Side-chain changes in a minibinder against a PaaI family thioesterase

The target was a bacterial PaaI family thioesterase, possibly one domain of it: MCTVGGALHGGALMSLADAAGAACAYLNLPPGGSTSTIESKTNFFRAVRGGTVHATSRPLHVGRTLVVVQTDLHDDEHRLVAQTTQTQAVRPPS

The starting design was a 92-residue minibinder: GEAYRALIDRVPVEFLERFVESAKEYMEENGDADEESYELIEEAAKKLMEKIIEAVAERQEIEEEEDGDGDGFDPEEAADTTLQVELEIDNQ

Here is the predicted structure of the unmutated complex.
Amino acid sequence: MCTVGGALHGGALMSLADAAGAACAYLNLPPGGSTSTIESKTNFFRAVRGGTVHATSRPLHVGRTLVVVQTDLHDDEHRLVAQTTQTQAVRPPS
Amino acid sequence: GEAYRALIDRVPVEFLERFVESAKEYMEENGDADEESYELIEEAAKKLMEKIIEAVAERQEIEEEEDGDGDGFDPEEAADTTLQVELEIDNQ
Repeated sequence: MCTVGGALHGGALMSLADAAGAACAYLNLPPGGSTSTIESKTNFFRAVRGGTVHATSRPLHVGRTLVVVQTDLHDDEHRLVAQTTQTQAVRPPS
Repeated sequence: GEAYRALIDRVPVEFLERFVESAKEYMEENGDADEESYELIEEAAKKLMEKIIEAVAERQEIEEEEDGDGDGFDPEEAADTTLQVELEIDNQ
């Protein structure tokens, strides 16, 4: 029993960061392109017990074959609660 | 255009499925699967979908204006899109 109530939804936070980062990568491609995750690493810094989670995803690198995206999650006190960095392989439109 | 509509239709579904599947697997493996957690996942997926659609629509409007203006075009700005999503976690 390593986590008590307050760490509820750690998986939801990770999944949110992963989805937001992938979406950000996708939005930085030409229309019709797609991506797939080559690598993803998430650091968890603080549990979220309530309020609003603010996810900000931005590209760190946009290339022809790779996009690197970082997603920061903050709570309402502007504290960093989690951070994900993803490398996305670029797949051109069919 | 049509290319942007196809992008919108594909992206929300793909990301919804990935988000929901990953979160469900995590909760089931850790014994946290309950109705409140599923509701949070579904709400998060809906808000993420809405933000993606908004971002795509805004990106399309920016590209049209830059085409009309000509010399103000900055490839770095046109290529870099930041996505911001806010999700309420109602855990009183």

The site combined a helical face of the target, from about G11 to N28, with the neighbouring strand, T52 to P59. The binder laid F15, F19, L48 and I52 against the helix and paired its own strand, around L83 to L87, with the target's. All structures and outcomes here were computed, and real binding may differ. Each variant was built on the best design so far, the reference, and compared with it. Mutations always refer to the binder.

The first variant, R59K/I89L, was predicted to bind better. K59 kept the arginine's hydrogen bond to the backbone of target L27. In the loop after the binder's strand, L89 retained the isoleucine's contacts with target H9, G50, G51 and V53 and also reached V48, although binder N91 lost its hydrogen bond to target R49. Leucine may have fitted this largely nonpolar niche better, but the mutations were not separated. Both entered the reference.

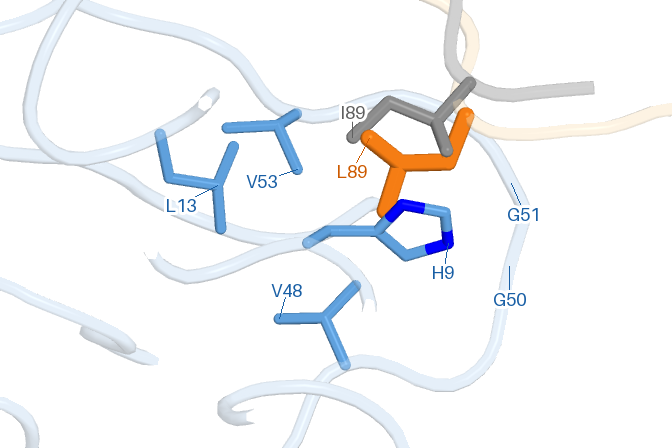
I89L beside target H9, V48, G50 and V53, with the old side chain gray, the new one orange and target residues blue. In every panel, a dashed line is a polar contact in that particular model; only those that persist from model to model count as bonds in the text.

With Y4Q/F73W/E86S, the modelled interaction got weaker. The tryptophan, in a loop where phenylalanine had made no steady contact, reached target L29, P30, V62 and R64. However, Q4 gave up the tyrosine's packing on target P31, S86 kept a hydrogen bond to target H54 without packing against it, and the binder shifted. New contacts alone did not ensure a gain.

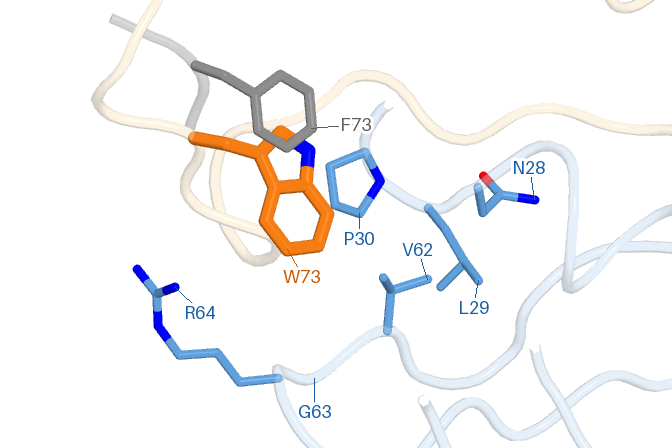
F73W with target L29, P30, V62 and R64.

F15Y/F19E was predicted to bind far worse. In the reference, these phenylalanines of the second helix covered target S15, L16, A19, A22, A23 and Y26. The variant had no reliable placement, so its contacts could not be read. A charge and a hydroxyl were probably costly to bury against such a nonpolar face.

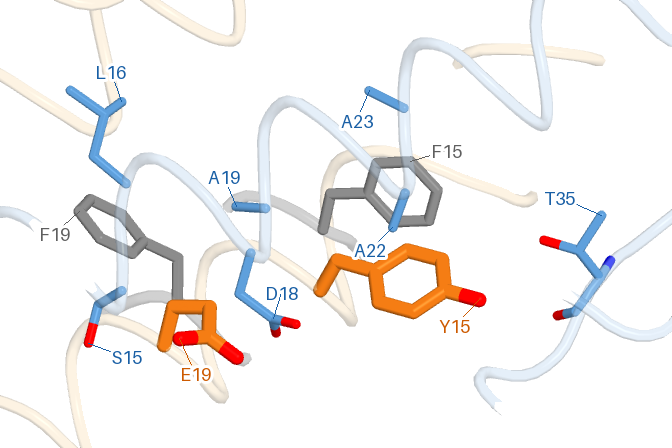
F15Y and F19E laid onto the reference pose, near target S15, L16, A19 and A22.

F15Y/F19Y/D80K weakened the modelled interaction. The binder moved, and both rings left the alanine patch: Y15 lay against target D18, and Y19 against target G11, A12 and S15. K80 only grazed target P59, where aspartate had packed. The hydroxyls may have favoured more polar surroundings at the expense of the original fit.

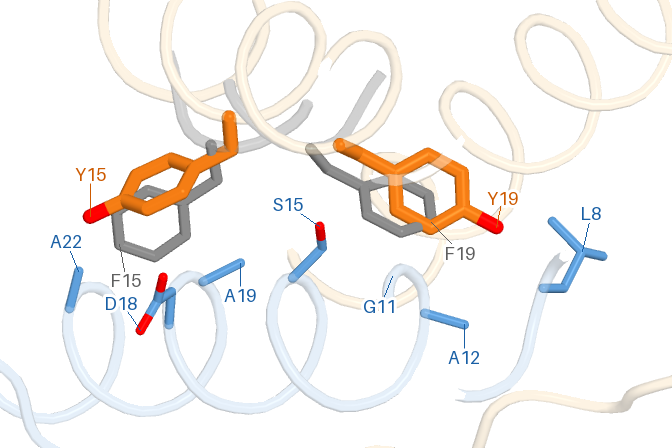
F19Y and F15Y near target G11, A12, S15 and D18, with the old binder laid onto the new pose.

For Y4F/F15Y/L40M, the prediction was worse binding. Y15 stayed on target A22 and A23 but lost target Y26. F4 did not hold target P31, and M40, in the third helix, merely brushed target H9 and A12, which leucine had packed against. Each mutation cost contact, so none could be singled out.

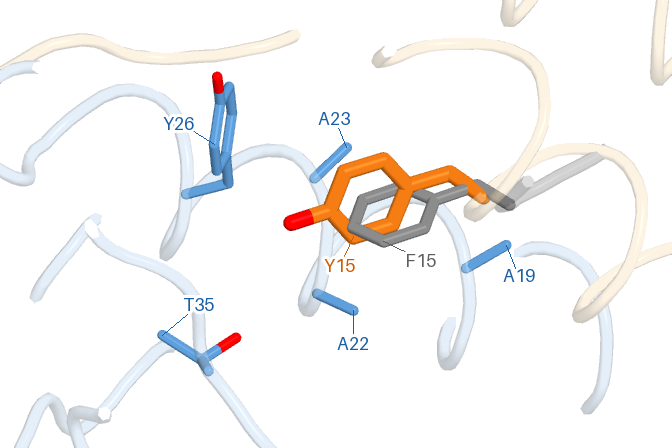
F15Y with target A22, A23 and Y26.

L89R on its own made the modelled interaction much weaker. Leucine had nestled among target H9, V48, G50 and V53, whereas with arginine no dependable complex emerged. A long, charged side chain apparently did not suit that small niche.

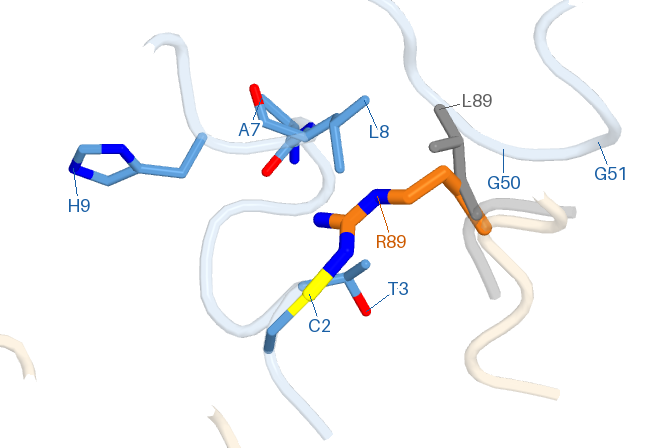
L89R near target L8, H9, G50 and G51.

Y4L/L7R, both in the first helix, was predicted to bind worse. L4 lost the contact with target P31, and R7 lost the leucine's faint touch on target Y26. A new salt bridge between binder R18 and target D18 did not compensate. Every replacement of Y4 had now lost P31, hinting that tyrosine was useful there, though it was never changed alone.

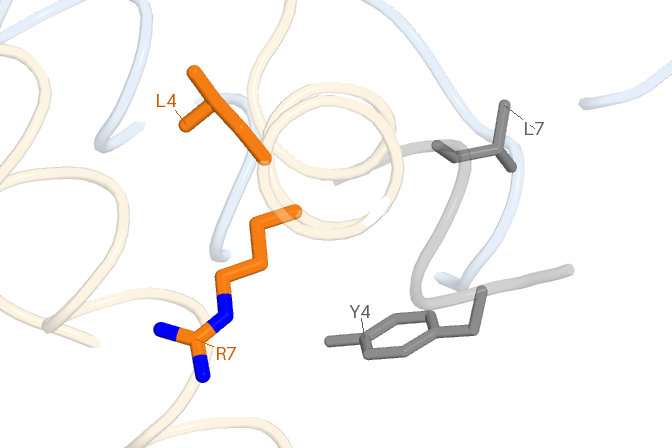
L7R and Y4L, with the old binder laid onto the new pose and no target residue close enough to draw.

The modelled interaction became far weaker with V11L/L83K/L89K, and the binder found no convincing position. V11 had rested on target Y26, L83 on target A20 and A23, and L89 in its niche. The lysines put charge at nonpolar anchors, a likely explanation that agreed with L89R.

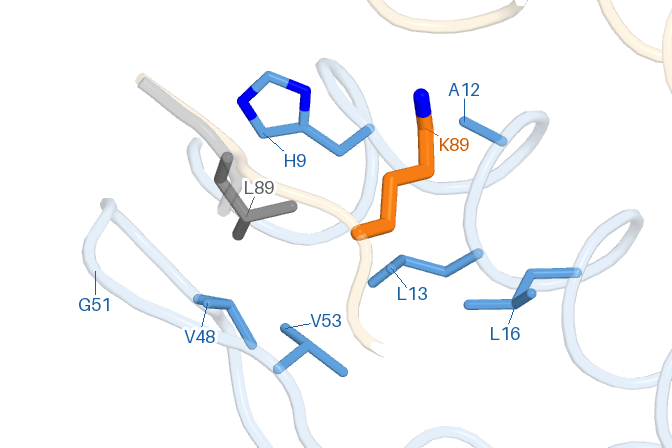
L89K laid onto the reference pose, near target H9, V48 and V53.

I8V/L40E/F73N was predicted to bind worse. V8 lost a marginal contact with target Y26, and N73, like the phenylalanine, made no steady contact. E40 left target H9 and A12 and only skimmed target L8. The binder also slid along the target helix, with its L48 moving from A20 to L16 and its I52 from A23 to A19. The new charge at 40 may have contributed to that shift.

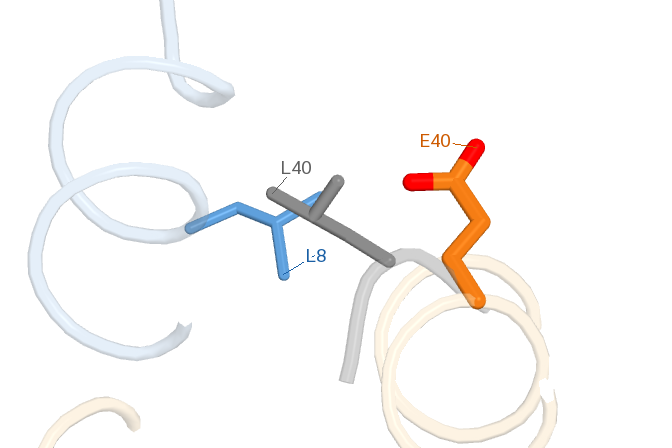
L40E near target L8, with the old binder laid onto the new pose.

V85T/E86R/L87I left predicted binding about the same. In the binder's strand, T85 and I87 preserved the backbone hydrogen bonds to target A55 and V53, and both packed on target L16. R86 traded target H54 for T52. Because strand pairing runs through the backbone, it could plausibly accommodate these changes. The reference was kept.

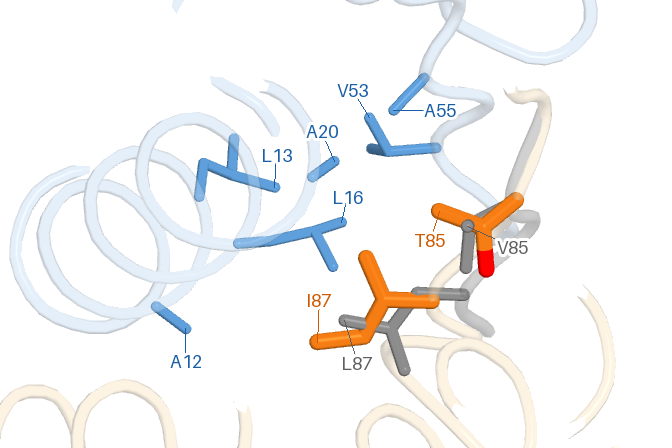
L87I and V85T with target L16, V53 and A55.

With F19L/V85I/E88Y, predicted binding was far worse, and no trustworthy pose remained. F19 had covered target S15, L16 and A19, V85 had paired with target A55, and E88 had scarcely met the target. Losing the ring at 19 or crowding position 85 could have been responsible, but the contacts could not settle it.

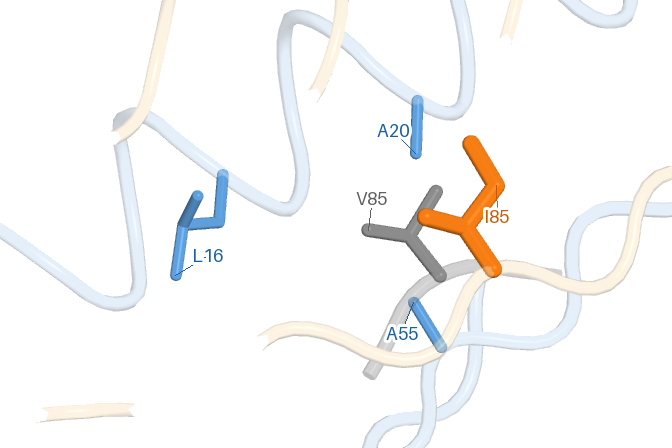
V85I near target L16, A20 and A55.

F73W alone made no appreciable difference to the modelled interaction. The tryptophan again packed on target L29, P30 and V62 and made a backbone hydrogen bond to R64, yet this extra surface brought no benefit and was not retained. The earlier loss with Y4Q/F73W/E86S therefore probably involved the other mutations.

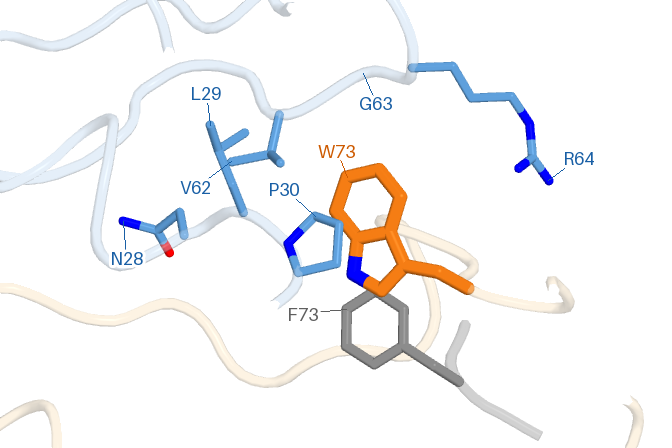
F73W beside target L29, P30, V62 and R64.

M27Y/T81I/E88R made the modelled interaction much stronger. In the second helix, methionine had made no steady contact, whereas Y27 packed on target H9 and A12 and hydrogen-bonded to H9. I81 kept the threonine's contacts with target L27 and N28, and R88 remained peripheral. Binder R10 and P12 took over from V11 against target Y26, and the binder's own Y26 reached target L8. Tyrosine at 27, offering both a ring and a polar tip to the histidine, was the most visible change, but its share was not isolated. All three mutations were carried forward.

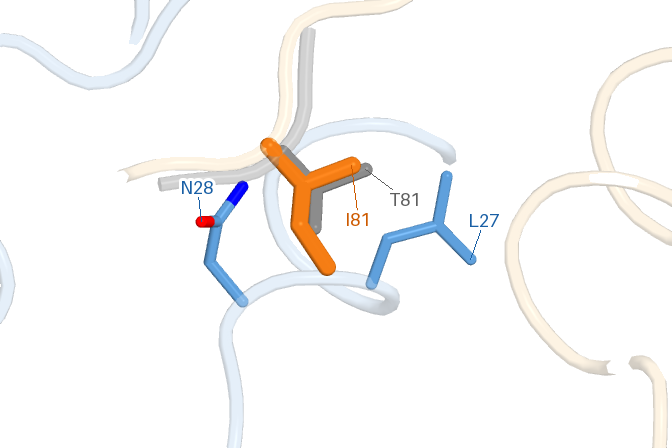
T81I with target L27 and N28.

L89F was predicted to bind far worse than this new reference. The ring kept target V48, G50 and V53 and the backbone bond to G51, but lost H9, while binder Y26 lost target L8. Being nonpolar was evidently insufficient here, and the broad, rigid ring probably fitted less well than leucine.

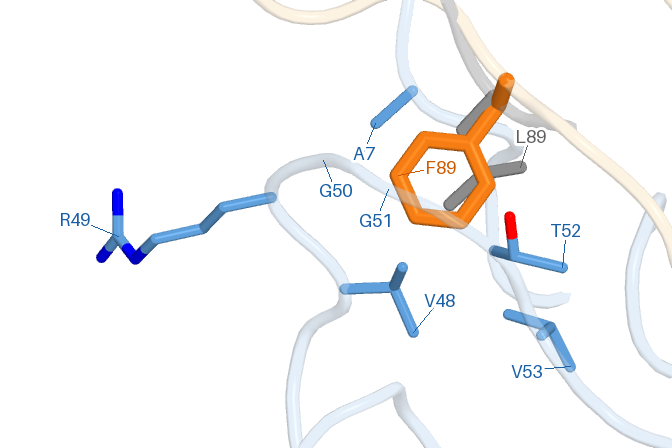
L89F with target V48, G50, G51 and V53.

Under Y27S/Q84S/L89Y, the modelled interaction got much weaker. S27 lost the tyrosine's hold on target H9 and A12, and Y89 left target H9 and G50 for L8 and R49. S84 exchanged packing on target T56 for a hydrogen bond. Binder R10 and P12 also released target Y26. The result fitted both a role for Y27 and a dislike of rings at 89, without distinguishing them.

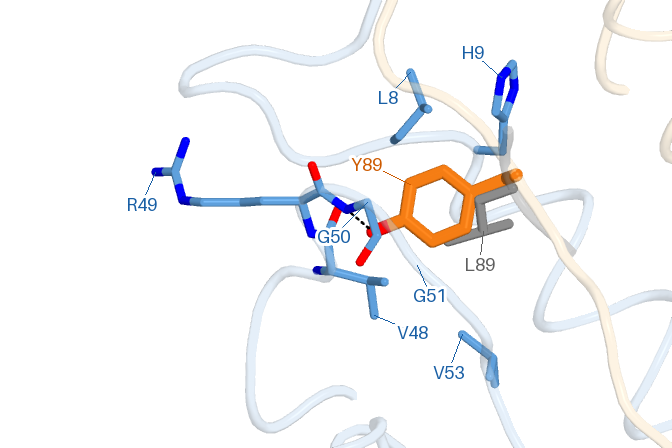
L89Y near target L8, H9, V48 and R49.

L87F strengthened the modelled interaction. Phenylalanine kept the leucine's packing on target A12 and L16 and its backbone pairing with V53, and extended to L13. Binder Y26 also gained target A12. Between the target's helix and strand there seemed to be room for a larger nonpolar group, and F87 joined the reference.

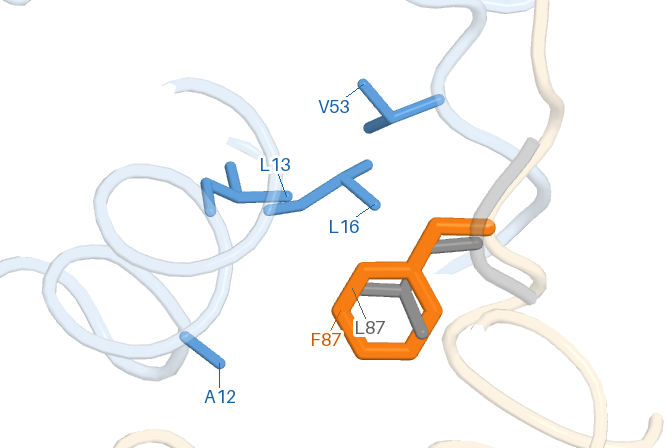
L87F with target A12, L13, L16 and V53.

A23K/L83I was predicted to bind worse. I83 preserved the leucine's contacts with target A23, C24, L27 and S57. In the binder's second helix, however, K23 lost the alanine's packing on target A12, and binder F15 came away from target A22 and A23. Lysine may have been too large for that close approach, although the isoleucine could not be excluded as a cause.

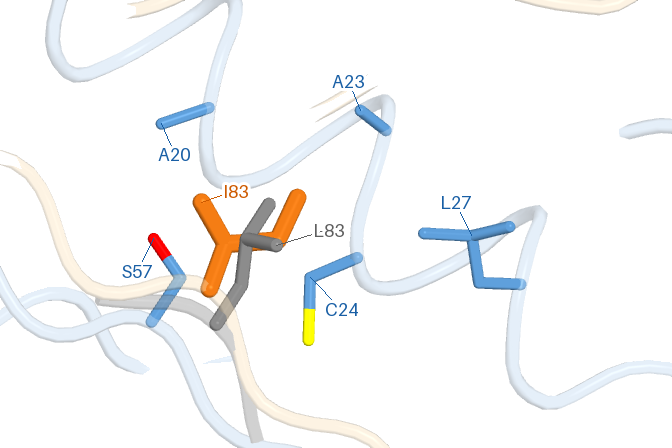
L83I with target A23, C24, L27 and S57.

Predicted binding was essentially unchanged by I52V/D90P. The shorter V52 only just reached target A23, where isoleucine had packed. P90 gave up target G50 and the hydrogen bond to G51 but settled against H9. Losses and gains may have balanced, and neither mutation was kept.

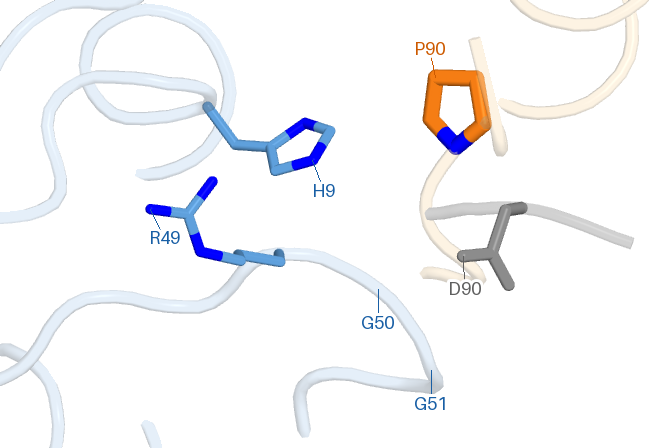
D90P near target H9, G50 and G51.

The best design overall carried M27Y/R59K/T81I/L87F/E88R/I89L. It had a confidently modelled interface and was predicted to bind far better than the start: GEAYRALIDRVPVEFLERFVESAKEYYEENGDADEESYELIEEAAKKLMEKIIEAVAEKQEIEEEEDGDGDGFDPEEAADITLQVEFRLDNQ

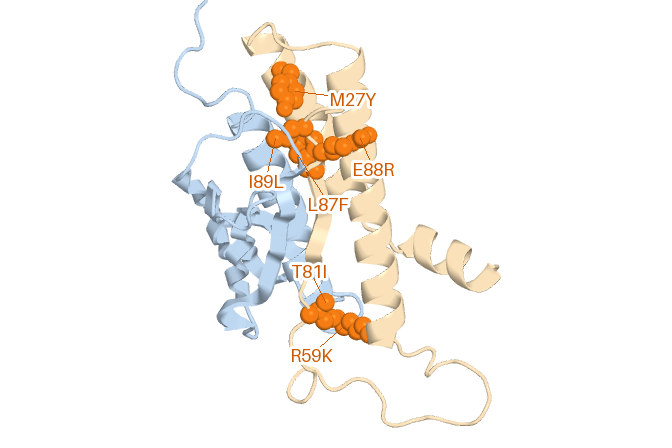
The final complex, with the target pale blue, the binder pale orange and side chains that differ from the start as orange spheres.

For this target, the predictions favored a binder strand paired through positions 83, 85 and 87 with target S57, A55 and V53, alongside nonpolar cover for the target helix. That cover came from phenylalanines at binder 15 and 19, aliphatic residues at 48, 52 and 83, and a small alanine at 23. Near target H9 and A12, the favored design placed tyrosines at binder 26 and 27, with 27 supplying both packing and a hydrogen bond.

The clearest preferences, from single mutations, were phenylalanine at binder 87, reaching target L13, and leucine at 89, where both arginine and an aromatic ring were strongly disfavored. Combined mutations also argued against hydroxyls or charge at 15 and 19, and against lysine at 23 or 83. Added bulk improved predicted binding where it appeared to fill a nonpolar space beside the paired strands, while extra contact from the outlying loop at 73 did not.